# Binder substitutions against a Streptomyces tetratricopeptide repeat protein

The surface covered by the binder was a mostly helical stretch of a Streptomyces tetratricopeptide repeat protein, with nonpolar side chains flanked by charged residues and histidines. The starting design, a 94-residue minibinder, lay against it with its second and third helices. All structures and outcomes here are computed predictions of binding, not measurements.

Target sequence: METLRGAHDQLLARKDLRMAARVRVAIGAAHDHLGETDEAVRALREGAAALRDEEATHYEAQALVALADIQERAQGDPQEVRAHLERALEIYEAGGSPRAGELRERLTGGDDVTG

Starting binder: MSLLEEFVEDAKDFAKKLKSSDDPESAYSALLEFILDLPDILEDSPDPGSPDFHIIAKFVKKLGKISKKAPKFEDPEGFKEKISKALKKYLDLL

Predicted structure:
Amino acid sequence: METLRGAHDQLLARKDLRMAARVRVAIGAAHDHLGETDEAVRALREGAAALRDEEATHYEAQALVALADIQERAQGDPQEVRAHLERALEIYEAGGSPRAGELRERLTGGDDVTG
Amino acid sequence: MSLLEEFVEDAKDFAKKLKSSDDPESAYSALLEFILDLPDILEDSPDPGSPDFHIIAKFVKKLGKISKKAPKFEDPEGFKEKISKALKKYLDLL
């Protein structure tokens, strides 16, 4: 059995892992500003995956929207873009976020989308 | 206050926190918190192609690289010195 100190240390490490995953997203934004599109996409994919692994789903949704925005500007695969936005919408709808409405409108430009 | 001026003041406040931190975990957490405020500045910039925001983006990349090694506090004073050096370098360019 872990000691009380061991449980405390694990909680601190988990907080740092969530923050580090969010930092990976920030690195992706920096790459995007520098015109380093492949690096931005890689960093955002890695950050989103890490946020999902750490159950930080609100931040995962934000990272997926940012990833989709970059990929749209870079004329990336429309199916991948749609998949990212649908996952983000699922998260926002589950959390009751007002951001869900904007994503629903973005995804239903001619199609009916339900979460 | 402009977004650039806000960034510079935040960076100076971070430098003060770093200098006064008593342990490497506090310095690491302060670094992560500082980096996490920067995407809003980059996204909200009225002139995202400017040389100043290009410098800020390079700064974020450098700090991000340093933060990947932070869980291995083998050299805590070296860790803080790397951050301080990056702060000085990139703030002097602005």

Each variant was built on the incumbent, the best design up to that point, and compared with it.

## Leu32Asn

Leu32, on the binder's second helix, rested against target Met19 and Val23. With asparagine there, the modelled interface deteriorated sharply. No reliable pose emerged, probably because a polar amide suited this greasy patch poorly.

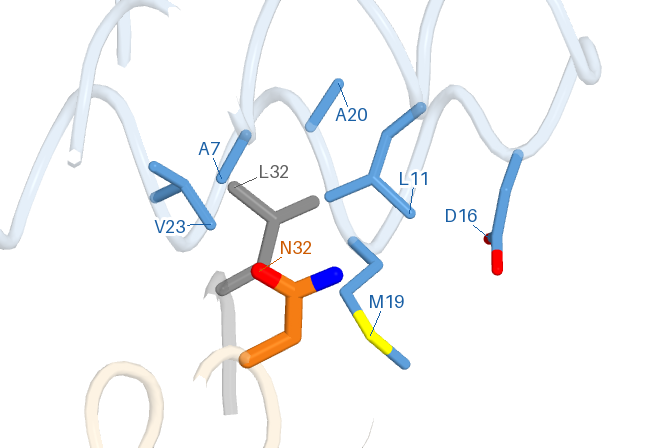
Leu32Asn near target Asp16, Met19, Ala20 and Val23, with the old side chain gray, the new one orange and the target's residues blue. Each close-up shows one of several predicted models, with close polar atoms joined by dashes; only those that persist from model to model count as bonds in the text.

## Glu33Phe/Pro39Val/Leu42Ser

Along the same helix, Glu33 grazed target Met19, Pro39 met Ala26, and Leu42 lay against Ala30 and His33. Replacing them together made the modelled interface much worse. The binder could not be placed with confidence, and no single substitution could be blamed.

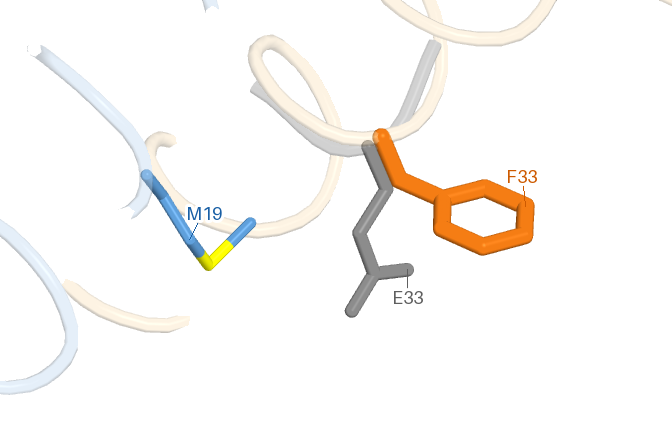
Glu33Phe beside target Met19, with the variant laid onto the earlier design's pose.

## Lys68Asp

Lys68, on the binder's third helix, held its positive charge close to target Arg24. The modelled interface improved greatly with aspartate, and this variant became the incumbent. Asp68 formed a salt bridge with Arg24, while binder Ser29 gained a hydrogen bond to target Asp16, Leu32 reached Asp16, and Glu33 settled against Met19. Relief of charge repulsion probably let the binder seat more fully.

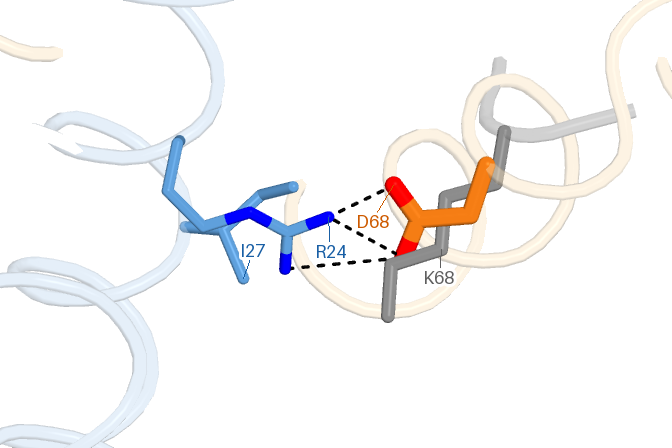
Lys68Asp with target Arg24 and Ile27.

## Leu32Met/Asp68Asn

Binder Leu32 now touched target Asp16, Met19 and Val23, and Asp68 paired with Arg24. A large deterioration of the modelled interface followed this double substitution. Met32 kept Met19 and Val23, but it lost Asp16, as did binder Tyr28 and Ser29. Asn68 only brushed target Ile27. Both ends of the site had loosened, so the cost could not be assigned to either substitution.

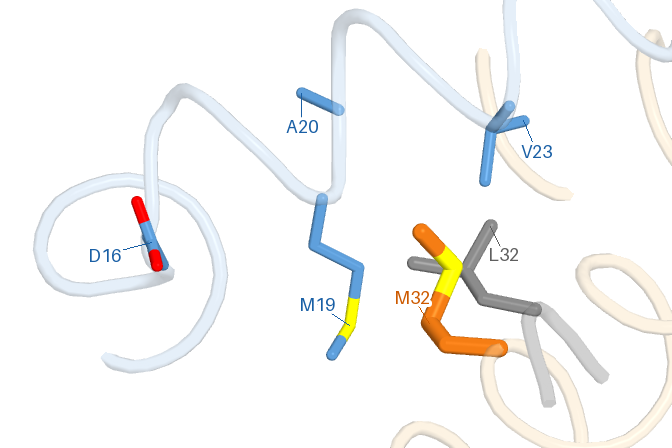
Leu32Met with target Asp16, Met19, Ala20 and Val23.

## Ser29Val/Leu36Phe/Leu42Phe

Binder Ser29 hydrogen-bonded to target Asp16, Leu36 covered Met19, Arg22 and Val23, and Leu42 met His33. The modelled interface held about level, and the incumbent stayed.

Phe36 reached target Tyr59 and made a backbone hydrogen bond to Arg22, Phe42 spread onto Ala29 and Ala30, and binder Asp40 formed a salt bridge with Arg22. However, the hydrogen bond to Asp16 vanished, and positions 32 and 36 both left target Val23. Gains and losses apparently cancelled.

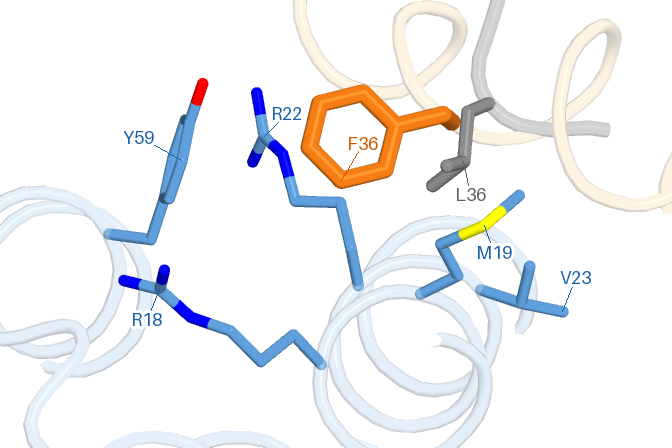
Leu36Phe with target Arg18, Met19, Arg22, Val23 and Tyr59.

## Leu32Ile

This variant exchanged the binder leucine lying on target Asp16, Met19 and Val23 for its isomer. The modelled interface deteriorated badly. The pose shifted, Ile32 retained only Val23, and the contacts of binder Ser29 with Asp16 and Glu33 with Met19 disappeared. Isoleucine branches closer to the backbone, which suggests that this position needed leucine's shape as well as its hydrophobicity.

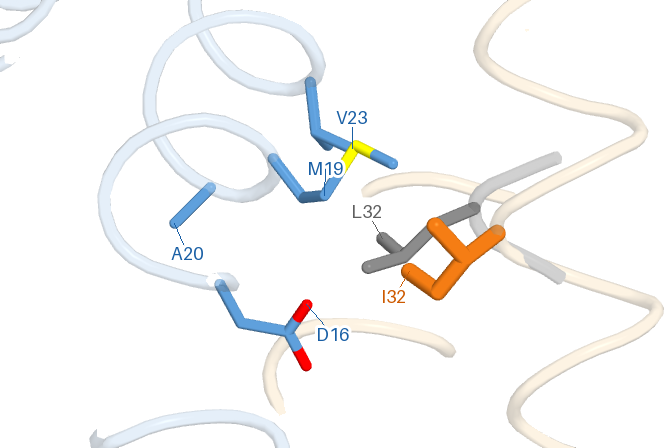
Leu32Ile with target Asp16, Met19, Ala20 and Val23.

## Pro48Asn

Pro48, in a binder loop, was only in glancing contact with target His33. Asparagine left the modelled interface essentially unchanged and was not kept. It sat more fully against His33, but this peripheral contact seemed to add little.

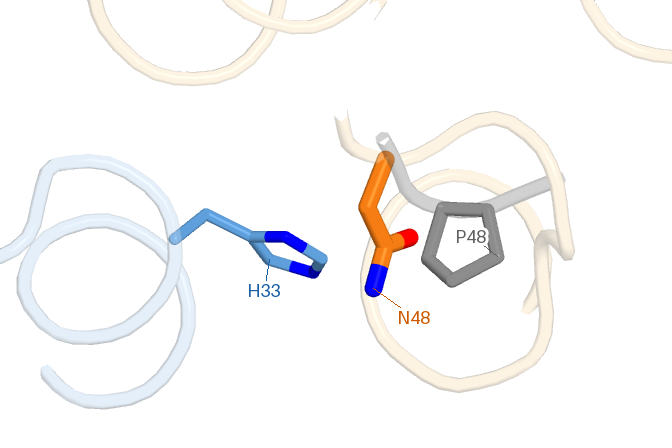
Pro48Asn beside target His33.

## Ala57Phe

Ala57, on the binder's third helix, sat against target Ala30 and Leu34. Phenylalanine caused a severe deterioration of the modelled interface. No dependable pose remained, most likely because the ring could not fit where a methyl group had been.

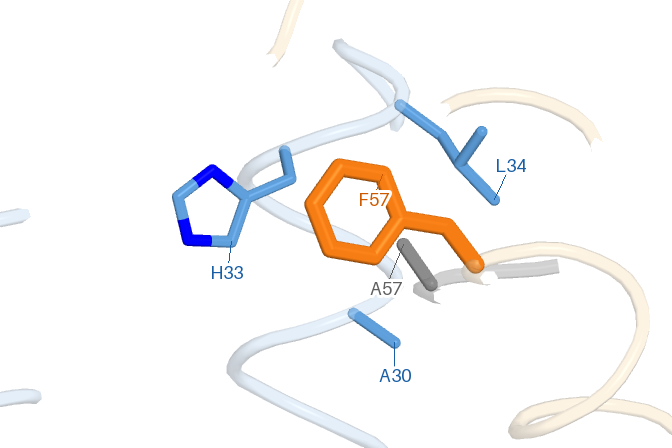
Ala57Phe with target Ala30, His33 and Leu34.

## Lys61Ile

Binder Lys61 lay across target His31 and Leu34 and made a salt bridge with Glu36, in a target loop. The modelled interface improved with isoleucine, which was carried forward. Ile61 kept His31 and gained Ala30, giving up Leu34 and the salt bridge. Compact nonpolar packing was plausibly worth more than an ion pair at the site's edge.

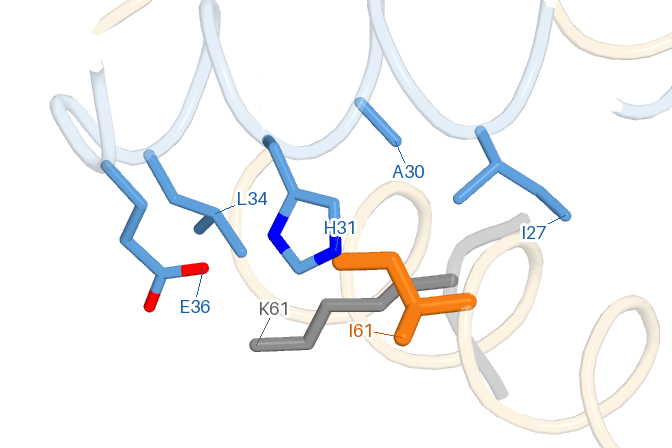
Lys61Ile with target Ile27, Ala30, His31, Leu34 and Glu36.

## Phe53Ile/His54Arg

On the binder's third helix, Phe53 skimmed target His33 and His54 leaned on Leu34. Together the substitutions improved the modelled interface, and both entered the incumbent. Ile53 and Arg54 touched the same partners as before, so the contacts did not explain the gain.

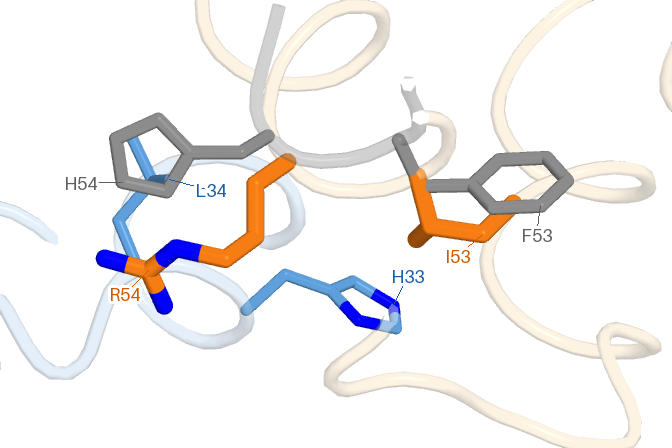
Phe53Ile/His54Arg with target His33 and Leu34.

## Glu33Gln/Pro39Ala/Arg54Lys

Binder Glu33 lay on target Met19 and formed a salt bridge with Lys15, Pro39 met Ala26, and Arg54 met Leu34. This variant took over as incumbent, with an improved modelled interface. The new residues kept the nonpolar contacts, although the salt bridge was lost and binder Val60 left target Ala26. Removing a proline may have steadied the second helix, but no substitution was tested alone.

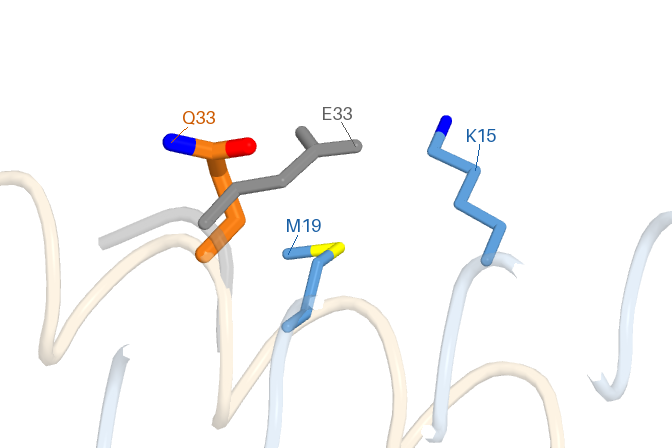
Glu33Gln with target Lys15 and Met19.

## Asp68Ala

Binder Asp68 was still paired with target Arg24 when alanine replaced it. The modelled interface hardly changed, and aspartate was retained. Ala68 made no persistent target contact, so the salt bridge appeared dispensable in this background. The earlier gain at this position probably came mainly from removing lysine's positive charge.

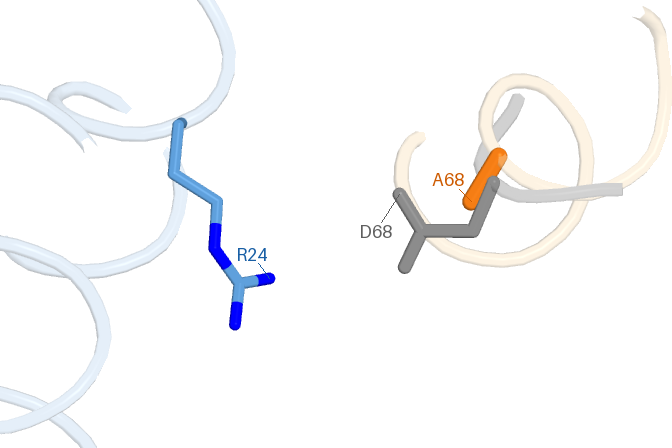
Asp68Ala beside target Arg24.

## Leu32Ser/Ile35Asp/Leu36Pro

Binder Leu32, Ile35 and Leu36 converged on target Val23, with the leucines also covering Met19 and its neighbours. The modelled interface deteriorated drastically. No credible pose was found, as might be expected when polar groups and a helix-breaking proline replace a hydrophobic cluster.

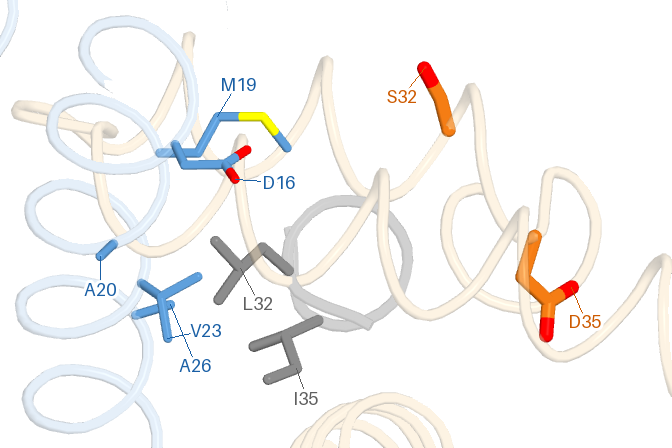
Leu32Ser and Ile35Asp with target Asp16, Met19, Ala20, Val23 and Ala26, the variant laid onto the earlier design's pose.

## Val60Tyr/Gly64Met

On the binder's third helix, Val60 touched target Ala30 and Gly64 scarcely reached Ile27. Enlarging both left the modelled interface far poorer. Tyr60 added target Ala26 and Ile27, and Met64 met Val23, Arg24 and Ile27, but binder Gln33 lost Met19 and Ala39 lost Ala26. The added bulk may have propped the second helix away from the target.

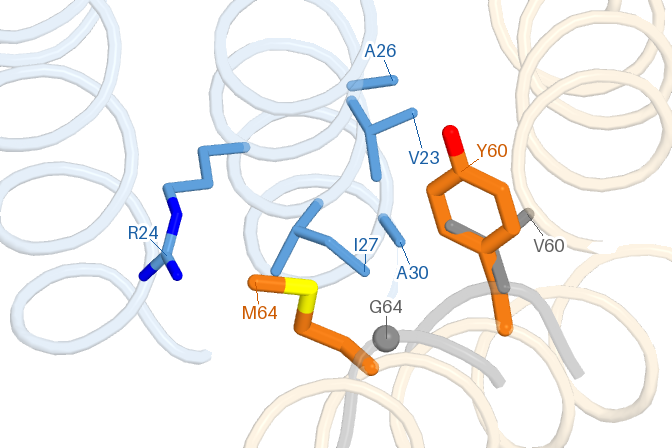
Val60Tyr/Gly64Met with target Val23, Arg24, Ala26, Ile27 and Ala30.

## Leu36Gln/Ser67Thr

Binder Leu36 spanned target Met19, Arg22 and Val23, while Ser67 just brushed Val23. The modelled interface deteriorated, and the pair was dropped. Gln36 held only Arg22, Thr67 had no lasting contact, and binder Gln33 slipped off Met19. Lost hydrophobic cover at position 36 was a likely cause, though it was not isolated.

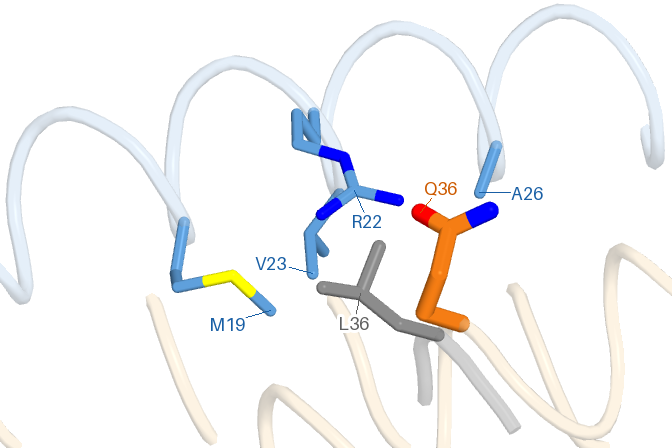
Leu36Gln with target Met19, Arg22, Val23 and Ala26.

## Ile61Val

Binder Ile61 rested on target Ala30 and His31. Shortening it to valine made no appreciable difference to the modelled interface, so isoleucine stayed. Val61 touched only His31, suggesting that a branched nonpolar side chain mattered more than reaching Ala30.

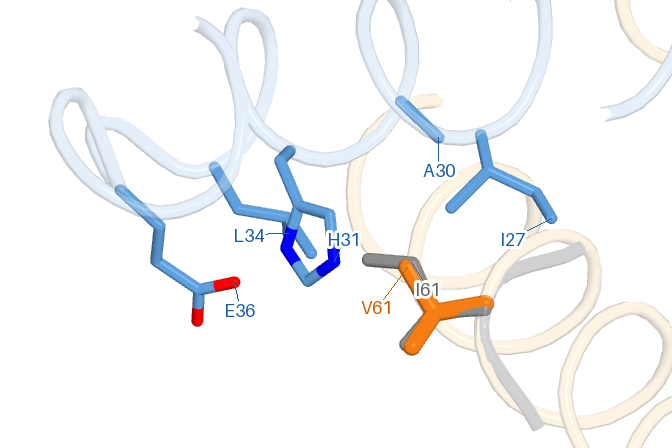
Ile61Val with target Ile27, Ala30, His31, Leu34 and Glu36.

## The final design and what the target wants

The best design carried Glu33Gln/Pro39Ala/Phe53Ile/His54Lys/Lys61Ile/Lys68Asp. Its modelled interface was confidently predicted and greatly improved over the start.

Final binder: MSLLEEFVEDAKDFAKKLKSSDDPESAYSALLQFILDLADILEDSPDPGSPDIKIIAKFVIKLGKISDKAPKFEDPEGFKEKISKALKKYLDLL

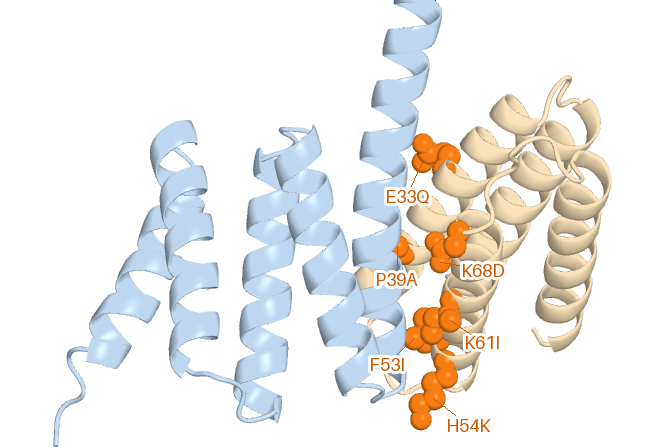
The whole final complex, with the target pale blue, the binder pale orange and the side chains that differ from the start as orange spheres.

The predictions favored a hydrophobic cluster of binder Leu32, Ile35 and Leu36 over target Met19 and Val23, with leucine specifically at 32 and Tyr28 and Ser29 meeting target Asp16 alongside. Around target Ala30, His31 and Leu34, they favored a small residue at binder position 57 and isoleucine or valine at 61. Opposite target Arg24, either aspartate or alanine served at position 68. Gln33, Ala39, Ile53 and Lys54 were supported only in combination.

The features to avoid, according to the predictions, were a positive charge facing target Arg24, polar residues in the hydrophobic cluster, an aromatic ring at binder position 57, and added bulk at 60 and 64 together.